# Reading an Interface: Designing a Minibinder Against a DUF695 Domain

## The two chains

The target is a DUF695 domain-containing protein from a Candidatus Melainabacteria bacterium.

Target sequence: MHMQKTNGLIRHLIFSAVCAATVISFPPSSIGANNPTESWTVGRGEANGKPIFVRINMAVKPGDPKYQVRAVYAINFLHPTRDGRPEKDETAKANEVEDQLNQLISQKDLGKFVAVQTHDGVRKFLFYVESEKVAHDAENALKVPKEYNVNLTVASDPSWMVYGKIRSEHERVHAKK

The binder is a 67-residue minibinder.

Starting design: MKIKPFLFVTLKADREIRRSLFDRLENAPDDEESYRPAAREIAREEGISPEDFKELLREANLAPSSF

Predicted structure:
Amino acid sequence: MHMQKTNGLIRHLIFSAVCAATVISFPPSSIGANNPTESWTVGRGEANGKPIFVRINMAVKPGDPKYQVRAVYAINFLHPTRDGRPEKDETAKANEVEDQLNQLISQKDLGKFVAVQTHDGVRKFLFYVESEKVAHDAENALKVPKEYNVNLTVASDPSWMVYGKIRSEHERVHAKK
Amino acid sequence: MKIKPFLFVTLKADREIRRSLFDRLENAPDDEESYRPAAREIAREEGISPEDFKELLREANLAPSSF
Repeated sequence: MHMQKTNGLIRHLIFSAVCAATVISFPPSSIGANNPTESWTVGRGEANGKPIFVRINMAVKPGDPKYQVRAVYAINFLHPTRDGRPEKDETAKANEVEDQLNQLISQKDLGKFVAVQTHDGVRKFLFYVESEKVAHDAENALKVPKEYNVNLTVASDPSWMVYGKIRSEHERVHAKK
Repeated sequence: MKIKPFLFVTLKADREIRRSLFDRLENAPDDEESYRPAAREIAREEGISPEDFKELLREANLAPSSF
């Protein structure tokens, strides 16, 4: 039985190695932690009388002309709690779907993974991708237990309007300071 | 009593780290006092300073946009 992912939870090792960096300057984006392709925050609110949970990737450039198709993958939990939250075993399965989508899309530079939402028994994964074909190919490559219903919705969204709304609400909250 | 204030984590991290926090908060008991201890425990495990911990926990009502 394998544990959780150790890559994301391992404390940083201290470098004491000094290296005269003959390293040609990367643009600030070439090394993970200093210039991540991802930078996620977490939030919780309420919609229609039930809790809503979101993760938002803040390290994306909205309106990127390479990724003009909005792709939303939705999973319906089989046994959500009364207020629409998954138990741990269904959380793990949704995380497996998330990891597959990230590998099939974001890690291949075919799209950007920008948000996740849980509300009322449904988990949604929001991507902006190069084409509808990218979205459908990822859907078809997913490996999930047959009892799960994973639905894909695609739409043209060159301005990233849906992400923009999510981001504006996040910024409104921060401005209250 | 339902939790009205939104627990909002202002520090940014990679996807896996924030998902771990998200899952803990999503699975926590549905009250404000449960969310703060869970976030504090995660902050301690990640070695977050007291100053950064204050920024980790930010309460707000987030009006979510549907997607």

No laboratory measurement enters this account: structures and binding effects alike are computational predictions. Each mutant is compared with the reference, the best design so far, and replaces it only if predicted to bind better.

## The site

The target offers a strand edge (S39 to A47), neighbouring strands carrying F53, V54, R55 and T118, and two helices. One helix displays T91, N95, E98 and D99; the other, near the C-terminus, displays I166, E169, H170 and V173. The surface mixes greasy patches with charges of both signs. The binder lays its strand 1 along the target's strand edge, sets helix 1 across the middle, and reaches the C-terminal helix with strand 2 and its tail.

## Helix 1 and its approach

Problem: The mutant carries R15A and E16Q at the start of helix 1, and S65G in the tail. Can the interface spare these side chains?

Solution: It is predicted to bind worse. In the reference, binder R15 forms salt bridges with target E98 and D99 and packs on W40 and F113; S65 hydrogen-bonds to E169, while E16 has no steady contact. Alanine has no charge to offer the acids, a likely part of the loss, though the mutant's own pose is uncertain.

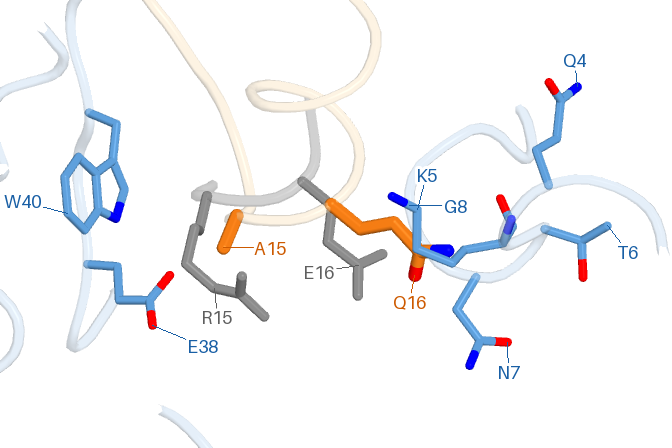
Close-up of R15A and E16Q laid onto the earlier design's pose, with old side chains gray, new ones orange, and target residues including E38 and W40 blue. Here and below, any dashes link polar atoms that lie close in one sampled model; the discussion ignores those that don't recur across predictions.

Problem: I3V trims a loop residue, and D23A removes an acid from the middle of helix 1. How much do they matter?

Solution: Predicted affinity decreases sharply. Binder D23 packs on target T91 and hydrogen-bonds to N95, whereas I3 has no steady contact. Alanine cannot make that polar bond, which probably hurts, but one lost bond hardly accounts for so large a drop.

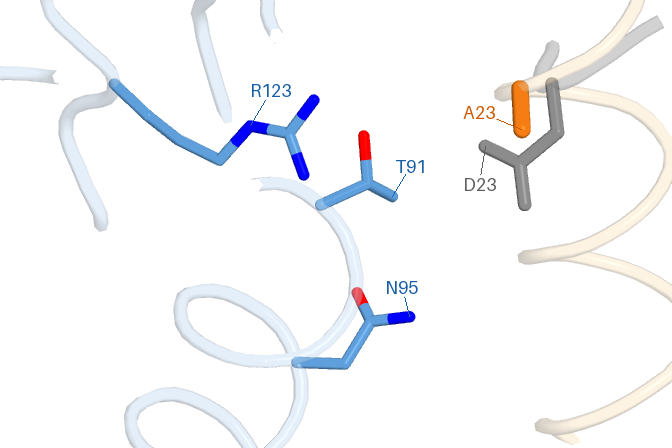
Close-up of D23A with target residues T91, N95 and R123.

Problem: R15V puts a greasy side chain at position 15, alongside I3E and P64H in the loops. Does valine serve where arginine sat?

Solution: No, the modelled interaction gets weaker. Valine can still be greasy beside W40 and F113, but it carries no charge for E98 and D99, a plausible cost. P64 also packs on target I52 in the reference, so the blame cannot be assigned to one substitution.

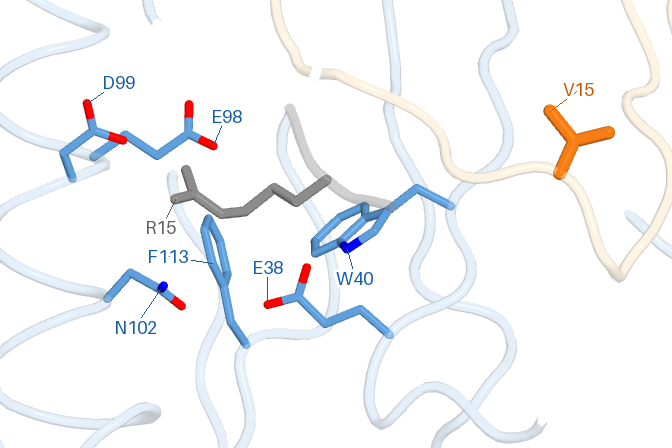
Close-up of R15V laid onto the earlier design's pose, with target residues W40, E98, D99 and F113 among those drawn.

Problem: R18A stands alone, replacing a long, charged helix 1 residue with a small one. Is the arginine worth its space?

Solution: The substitution is predicted to improve binding, and A18 joins the reference. R18 packs on target W40, T41 and V42; A18 keeps only W40. In exchange, L11 gains a backbone pairing with W40, L21 packs on V42 and F22 on R123. A small side chain probably lets these neighbours settle closer.

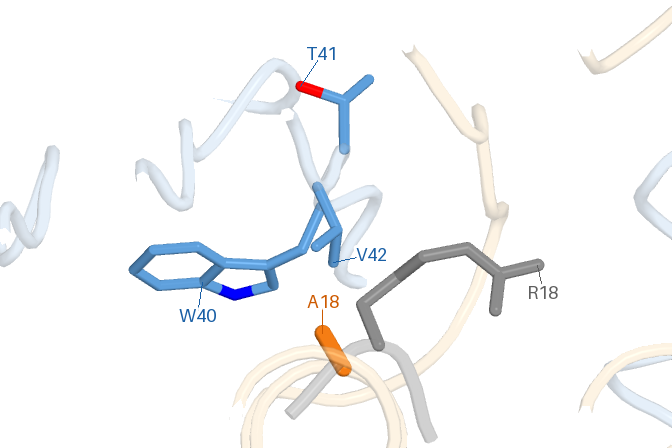
Close-up of R18A with target residues W40, T41 and V42.

Problem: L11D and K12G alter strand 1, while R19H alters helix 1. Can the strand and helix absorb all three?

Solution: This mutant is predicted to bind far worse. L11 meets S39 and W40 through its backbone, and K12 makes only slight contact. R19 has salt bridges with E98 and D99, which a mostly neutral histidine likely holds less well. With no reliable pose, the three effects cannot be separated.

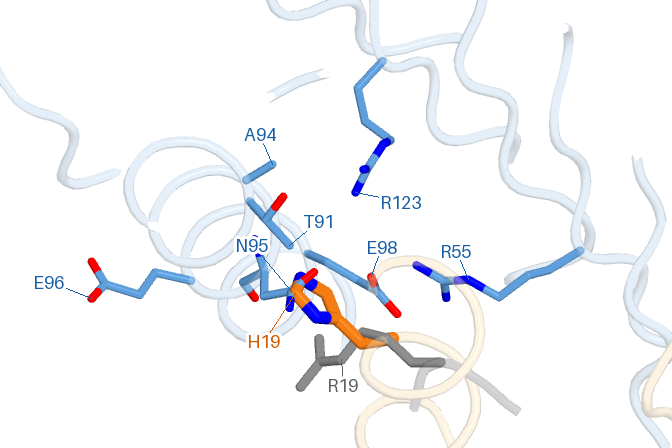
Close-up of R19H laid onto the earlier design's pose, with target residues R55, N95 and E98 among those drawn.

## Strand 2 and position 26

Problem: A60V adds a little greasy bulk on strand 2, facing the target's C-terminal helix. Does the extra size pay?

Solution: Predicted affinity is about unchanged, so the reference stands. Both alanine and valine pack on target V173. The pose shifts, and L11 loses its pairing with W40 and S65 its backbone bond to E169. Any benefit from the added bulk is perhaps offset by these losses.

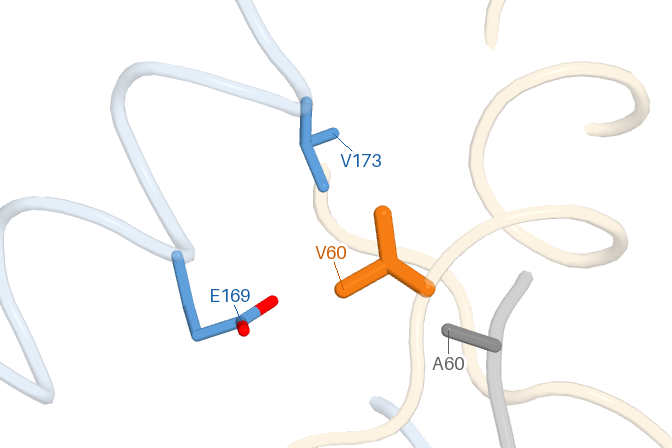
Close-up of A60V, the old binder laid onto the new pose, with target residues E169 and V173.

Problem: E26Y swaps an acid for a large aromatic late in helix 1, and A13S changes the loop before that helix. Does an aromatic suit position 26?

Solution: The modelled interaction becomes much weaker. E26 has a salt bridge with target R123, a hydrogen bond to T118 and packing on F53 and P86. Tyrosine is bulkier and uncharged, so it probably cannot replace that set, though A13S shares the result.

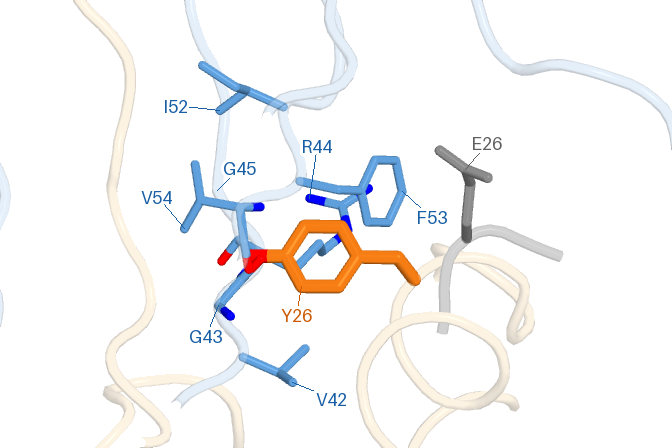
Close-up of E26Y laid onto the earlier design's pose, with target residues F53 and V54 among those drawn.

Problem: E26D keeps the negative charge but shortens the side chain. Is charge alone enough?

Solution: Apparently not: alone, the substitution is predicted to impair binding. D26 retains only its backbone hydrogen bond to R85, losing T118, R123 and the packing on F53 and P86. The shorter side chain likely cannot reach them.

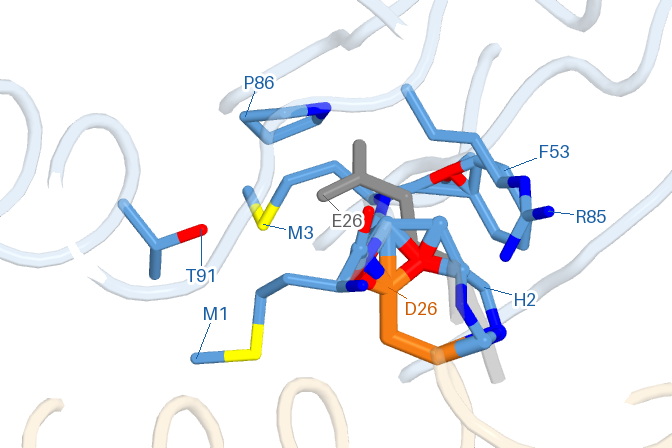
Close-up of E26D with target residues F53, R85, P86 and T91 among those drawn.

## Helix 1 face and the tail

Problem: R19Q removes a charge from helix 1, while A63H and S66L alter the tail. Can a neutral side chain work at position 19?

Solution: Predicted affinity increases, and all three substitutions carry forward. Q19 still packs on R55, N95 and E98 and hydrogen-bonds to E98 and D99. It also removes a positive charge from beside target R55, a possible benefit. L66 now packs on K165, while S65 loses its bonds to E169; the credit is shared.

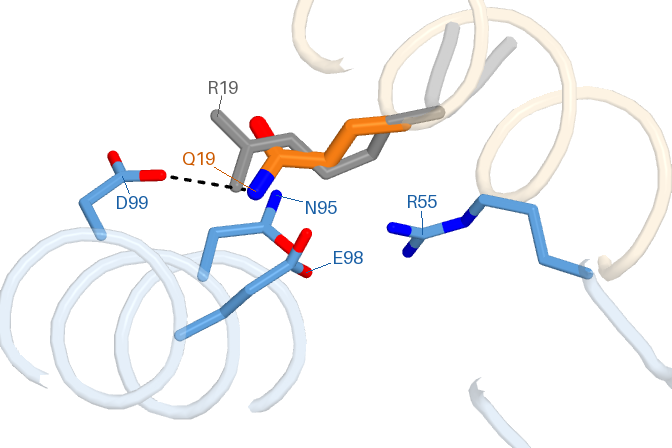
Close-up of R19Q with target residues R55, N95, E98 and D99.

Problem: L21F enlarges a greasy helix 1 residue, and E26Q neutralizes its neighbour along the helix. What does the pair do?

Solution: The mutant is predicted to bind better and becomes the reference, now with Q26. F21 keeps L21's packing on V42, perhaps with more greasy surface. Q26 hydrogen-bonds to R123 but gives up the salt bridge. The tail's F67 also gains a backbone bond to K124. Neither substitution is isolated.

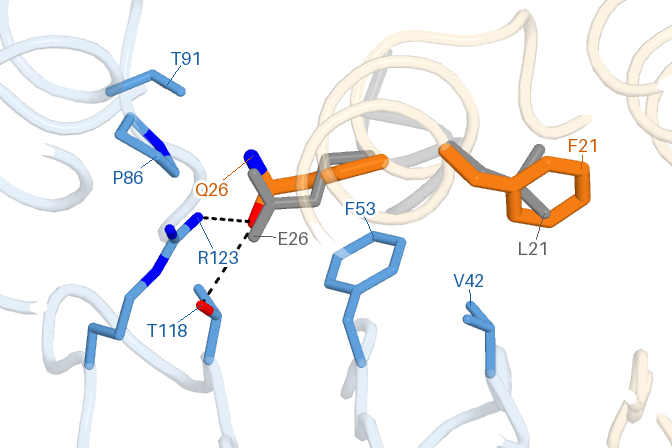
Close-up of E26Q and L21F with target residues V42, F53, T118 and R123 among those drawn.

Problem: N27Y and S65F introduce aromatics at the end of helix 1 and in the tail; R58G strips strand 2 of a long side chain. What follows?

Solution: Predicted affinity increases greatly, and all three are kept. Y27 packs on K88 and hydrogen-bonds to T91, where N27 has little contact. F65 packs on V54, I166 and E169. Large aromatics plausibly fill space left open before. G58 mostly gives up R58's packing on V173, so its part is unclear.

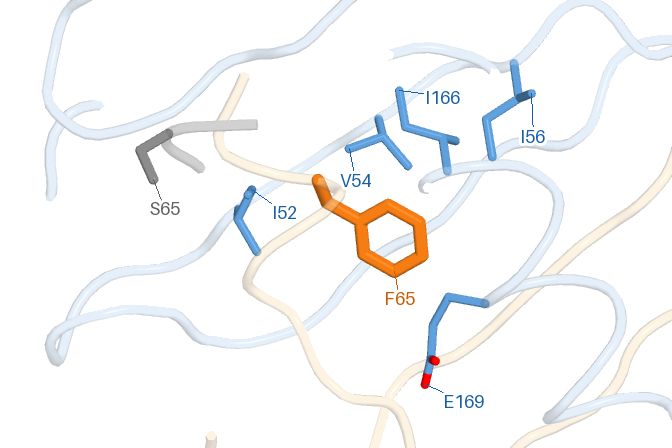
Close-up of S65F, the old binder laid onto the new pose, with target residues V54, I166 and E169 among those drawn.

## Strand edges and position 26 again

Problem: L11V trims strand 1, Q26E restores the acid, and L56F enlarges strand 2. Do they work together?

Solution: Together they are predicted to bind worse. Yet V11 keeps its backbone bonds, E26 regains the salt bridge with R123, and F56 adds packing on H170 and K177. Elsewhere, F8 loses H174 and L25 loses R44. The contacts do not settle which substitution is at fault.

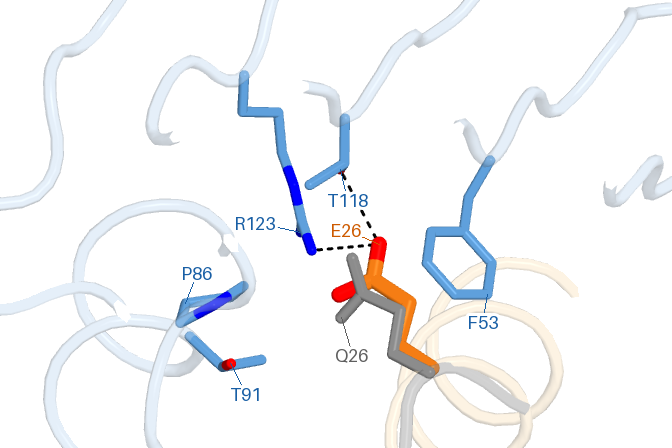
Close-up of Q26E with target residues F53, T118 and R123 among those drawn.

Problem: Q26R brings a positive charge to position 26, with D14E and R24Q nearby in sequence. Will arginine do?

Solution: The mutant is predicted to bind far worse. R26 loses F53, T118 and R123, packing instead on R85 and bonding to the backbone of P86. A positive charge is a poor match for target arginines, a likely contributor. R24 has no steady contact before or after its change.

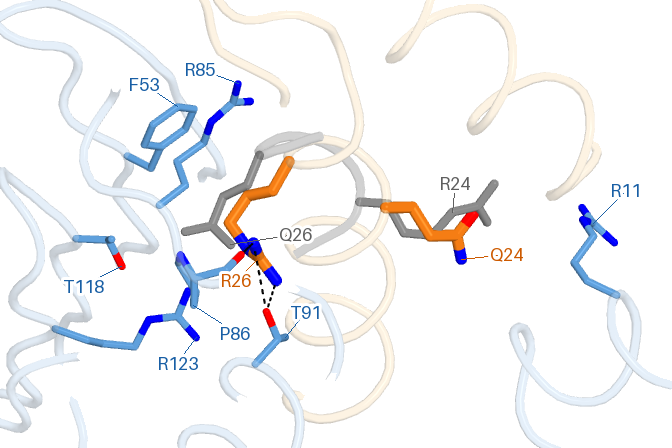
Close-up of Q26R and R24Q with target residues R85, P86, T118 and R123 among those drawn.

Problem: L7M changes strand 1 and D52R flips a loop charge. Are such peripheral changes harmless?

Solution: No, predicted affinity decreases. M7 keeps L7's backbone pairing with R44, and position 52 hardly meets the target either way. F6 loses G45 and L25 loses R44, but T10 gains a bond to H170. The contacts leave the result largely unexplained.

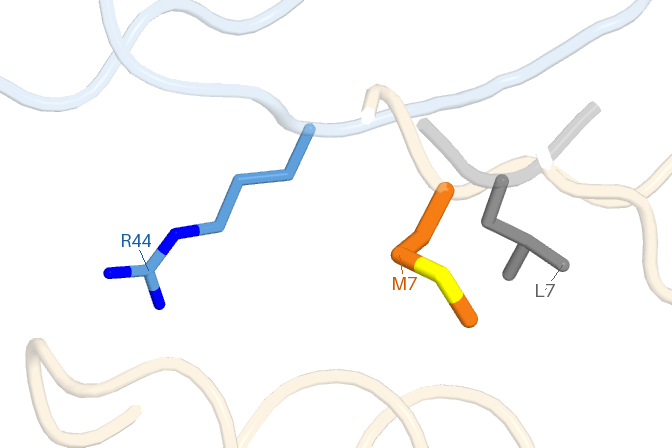
Close-up of L7M with target residue R44.

Problem: Q26E returns, this time with E59R on strand 2. Does the acid fare differently in this company?

Solution: It does: the modelled interaction gets stronger, and both substitutions are kept. E26 regains its salt bridge with R123 and packs on P86, while R59 keeps E59's backbone bond to R172. Opposite charges at 26 and R123 probably help, but E59R may contribute too.

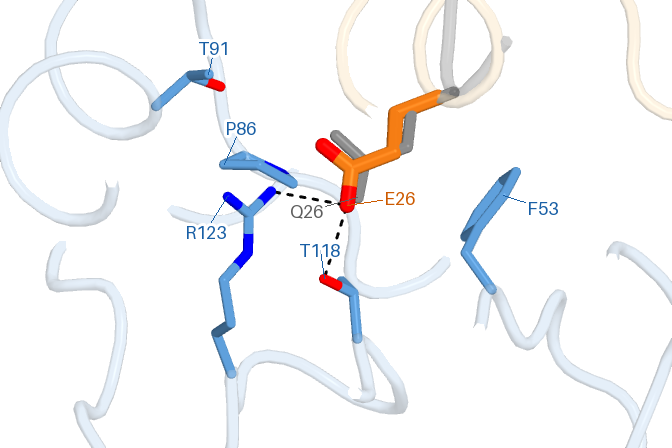
Close-up of Q26E with target residues F53, P86, T118 and R123 among those drawn.

## Strand 1 and the loops

Problem: F6L and F8Y adjust two strand 1 aromatics. How exacting are these positions?

Solution: Very, it seems: the pair is predicted to impair binding severely. L6 packs only on R44, losing G43, G45 and V54; Y8 loses H174 but touches G43. Leucine's smaller, non-aromatic side chain likely covers less surface, though the two effects are not separated.

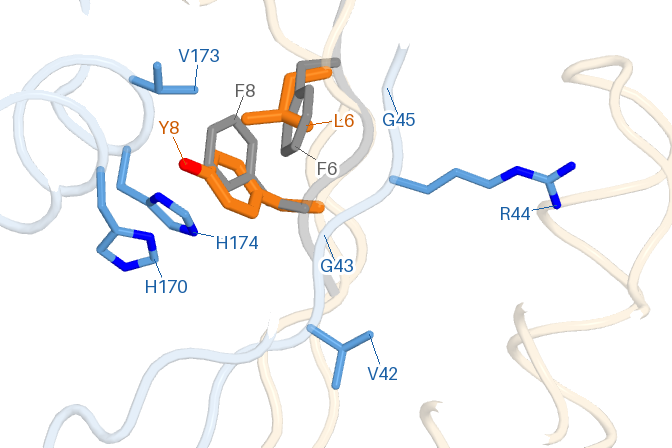
Close-up of F8Y and F6L with target residues R44, V54's neighbour strand residues V42 and G43, and H170 among those drawn.

Problem: D14P, L62V and P64A all fall in loops. Do these edges tolerate change?

Solution: Predicted affinity holds about steady, and the reference remains. V62 keeps A47 but loses E46, A64 trades K165 for E169, and P14, like D14, makes only slight contact. These modest exchanges perhaps balance out.

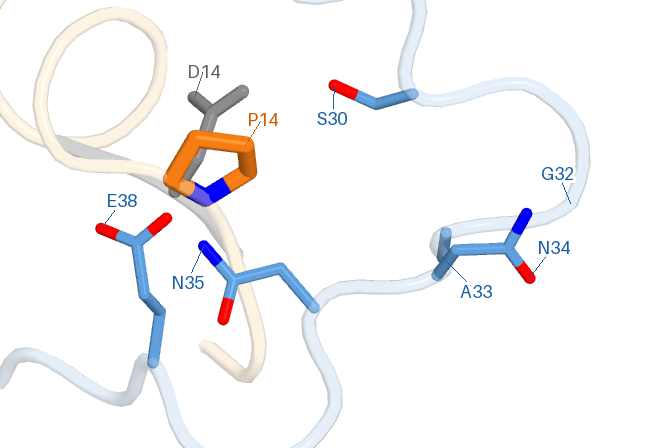
Close-up of D14P with target residues A33, N34, N35 and E38 among those drawn.

## The finished design

The reference left standing is the best design overall, predicted to bind far better than the start.

Final design: MKIKPFLFVTLKADREIAQSFFDRLEYAPDDEESYRPAAREIAREEGISPEDFKELLGRANLHPFLF

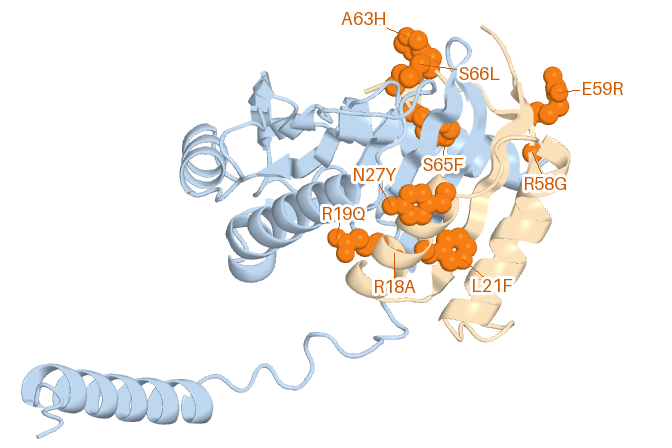
The whole final complex, with the target pale blue, the binder pale orange, and side chains that differ from the start shown as orange spheres.

## What this target wants from a binder

The predictions favor a strand that pairs through its backbone with target R44, V42 and W40, carrying phenylalanine at positions 6 and 8. The one mutant changing both aromatics fares much worse.

On helix 1, they favor arginine at 15, facing E98 and D99; alanine and valine both appear in weaker mutants. Position 18 wants to be small, the clearest gain from a single substitution. Glutamine suits 19, and D23 seems worth keeping beside N95. At 26, glutamate's length and charge fit T118 and R123: aspartate fails alone, while tyrosine and arginine appear in much weaker mutants. Glutamine is workable there, having arrived in an improved one.

Aromatics at 21, 27 and 65 all arrive in improved mutants, against V42, K88 with T91, and V54 with I166 respectively, though never alone. F67 and L66 extend the tail's greasy contact.

What to avoid, then, is shortening or reversing the charge at 26, removing the charge at 15, and trimming the strand 1 aromatics. Added bulk at 60 brings no predicted gain.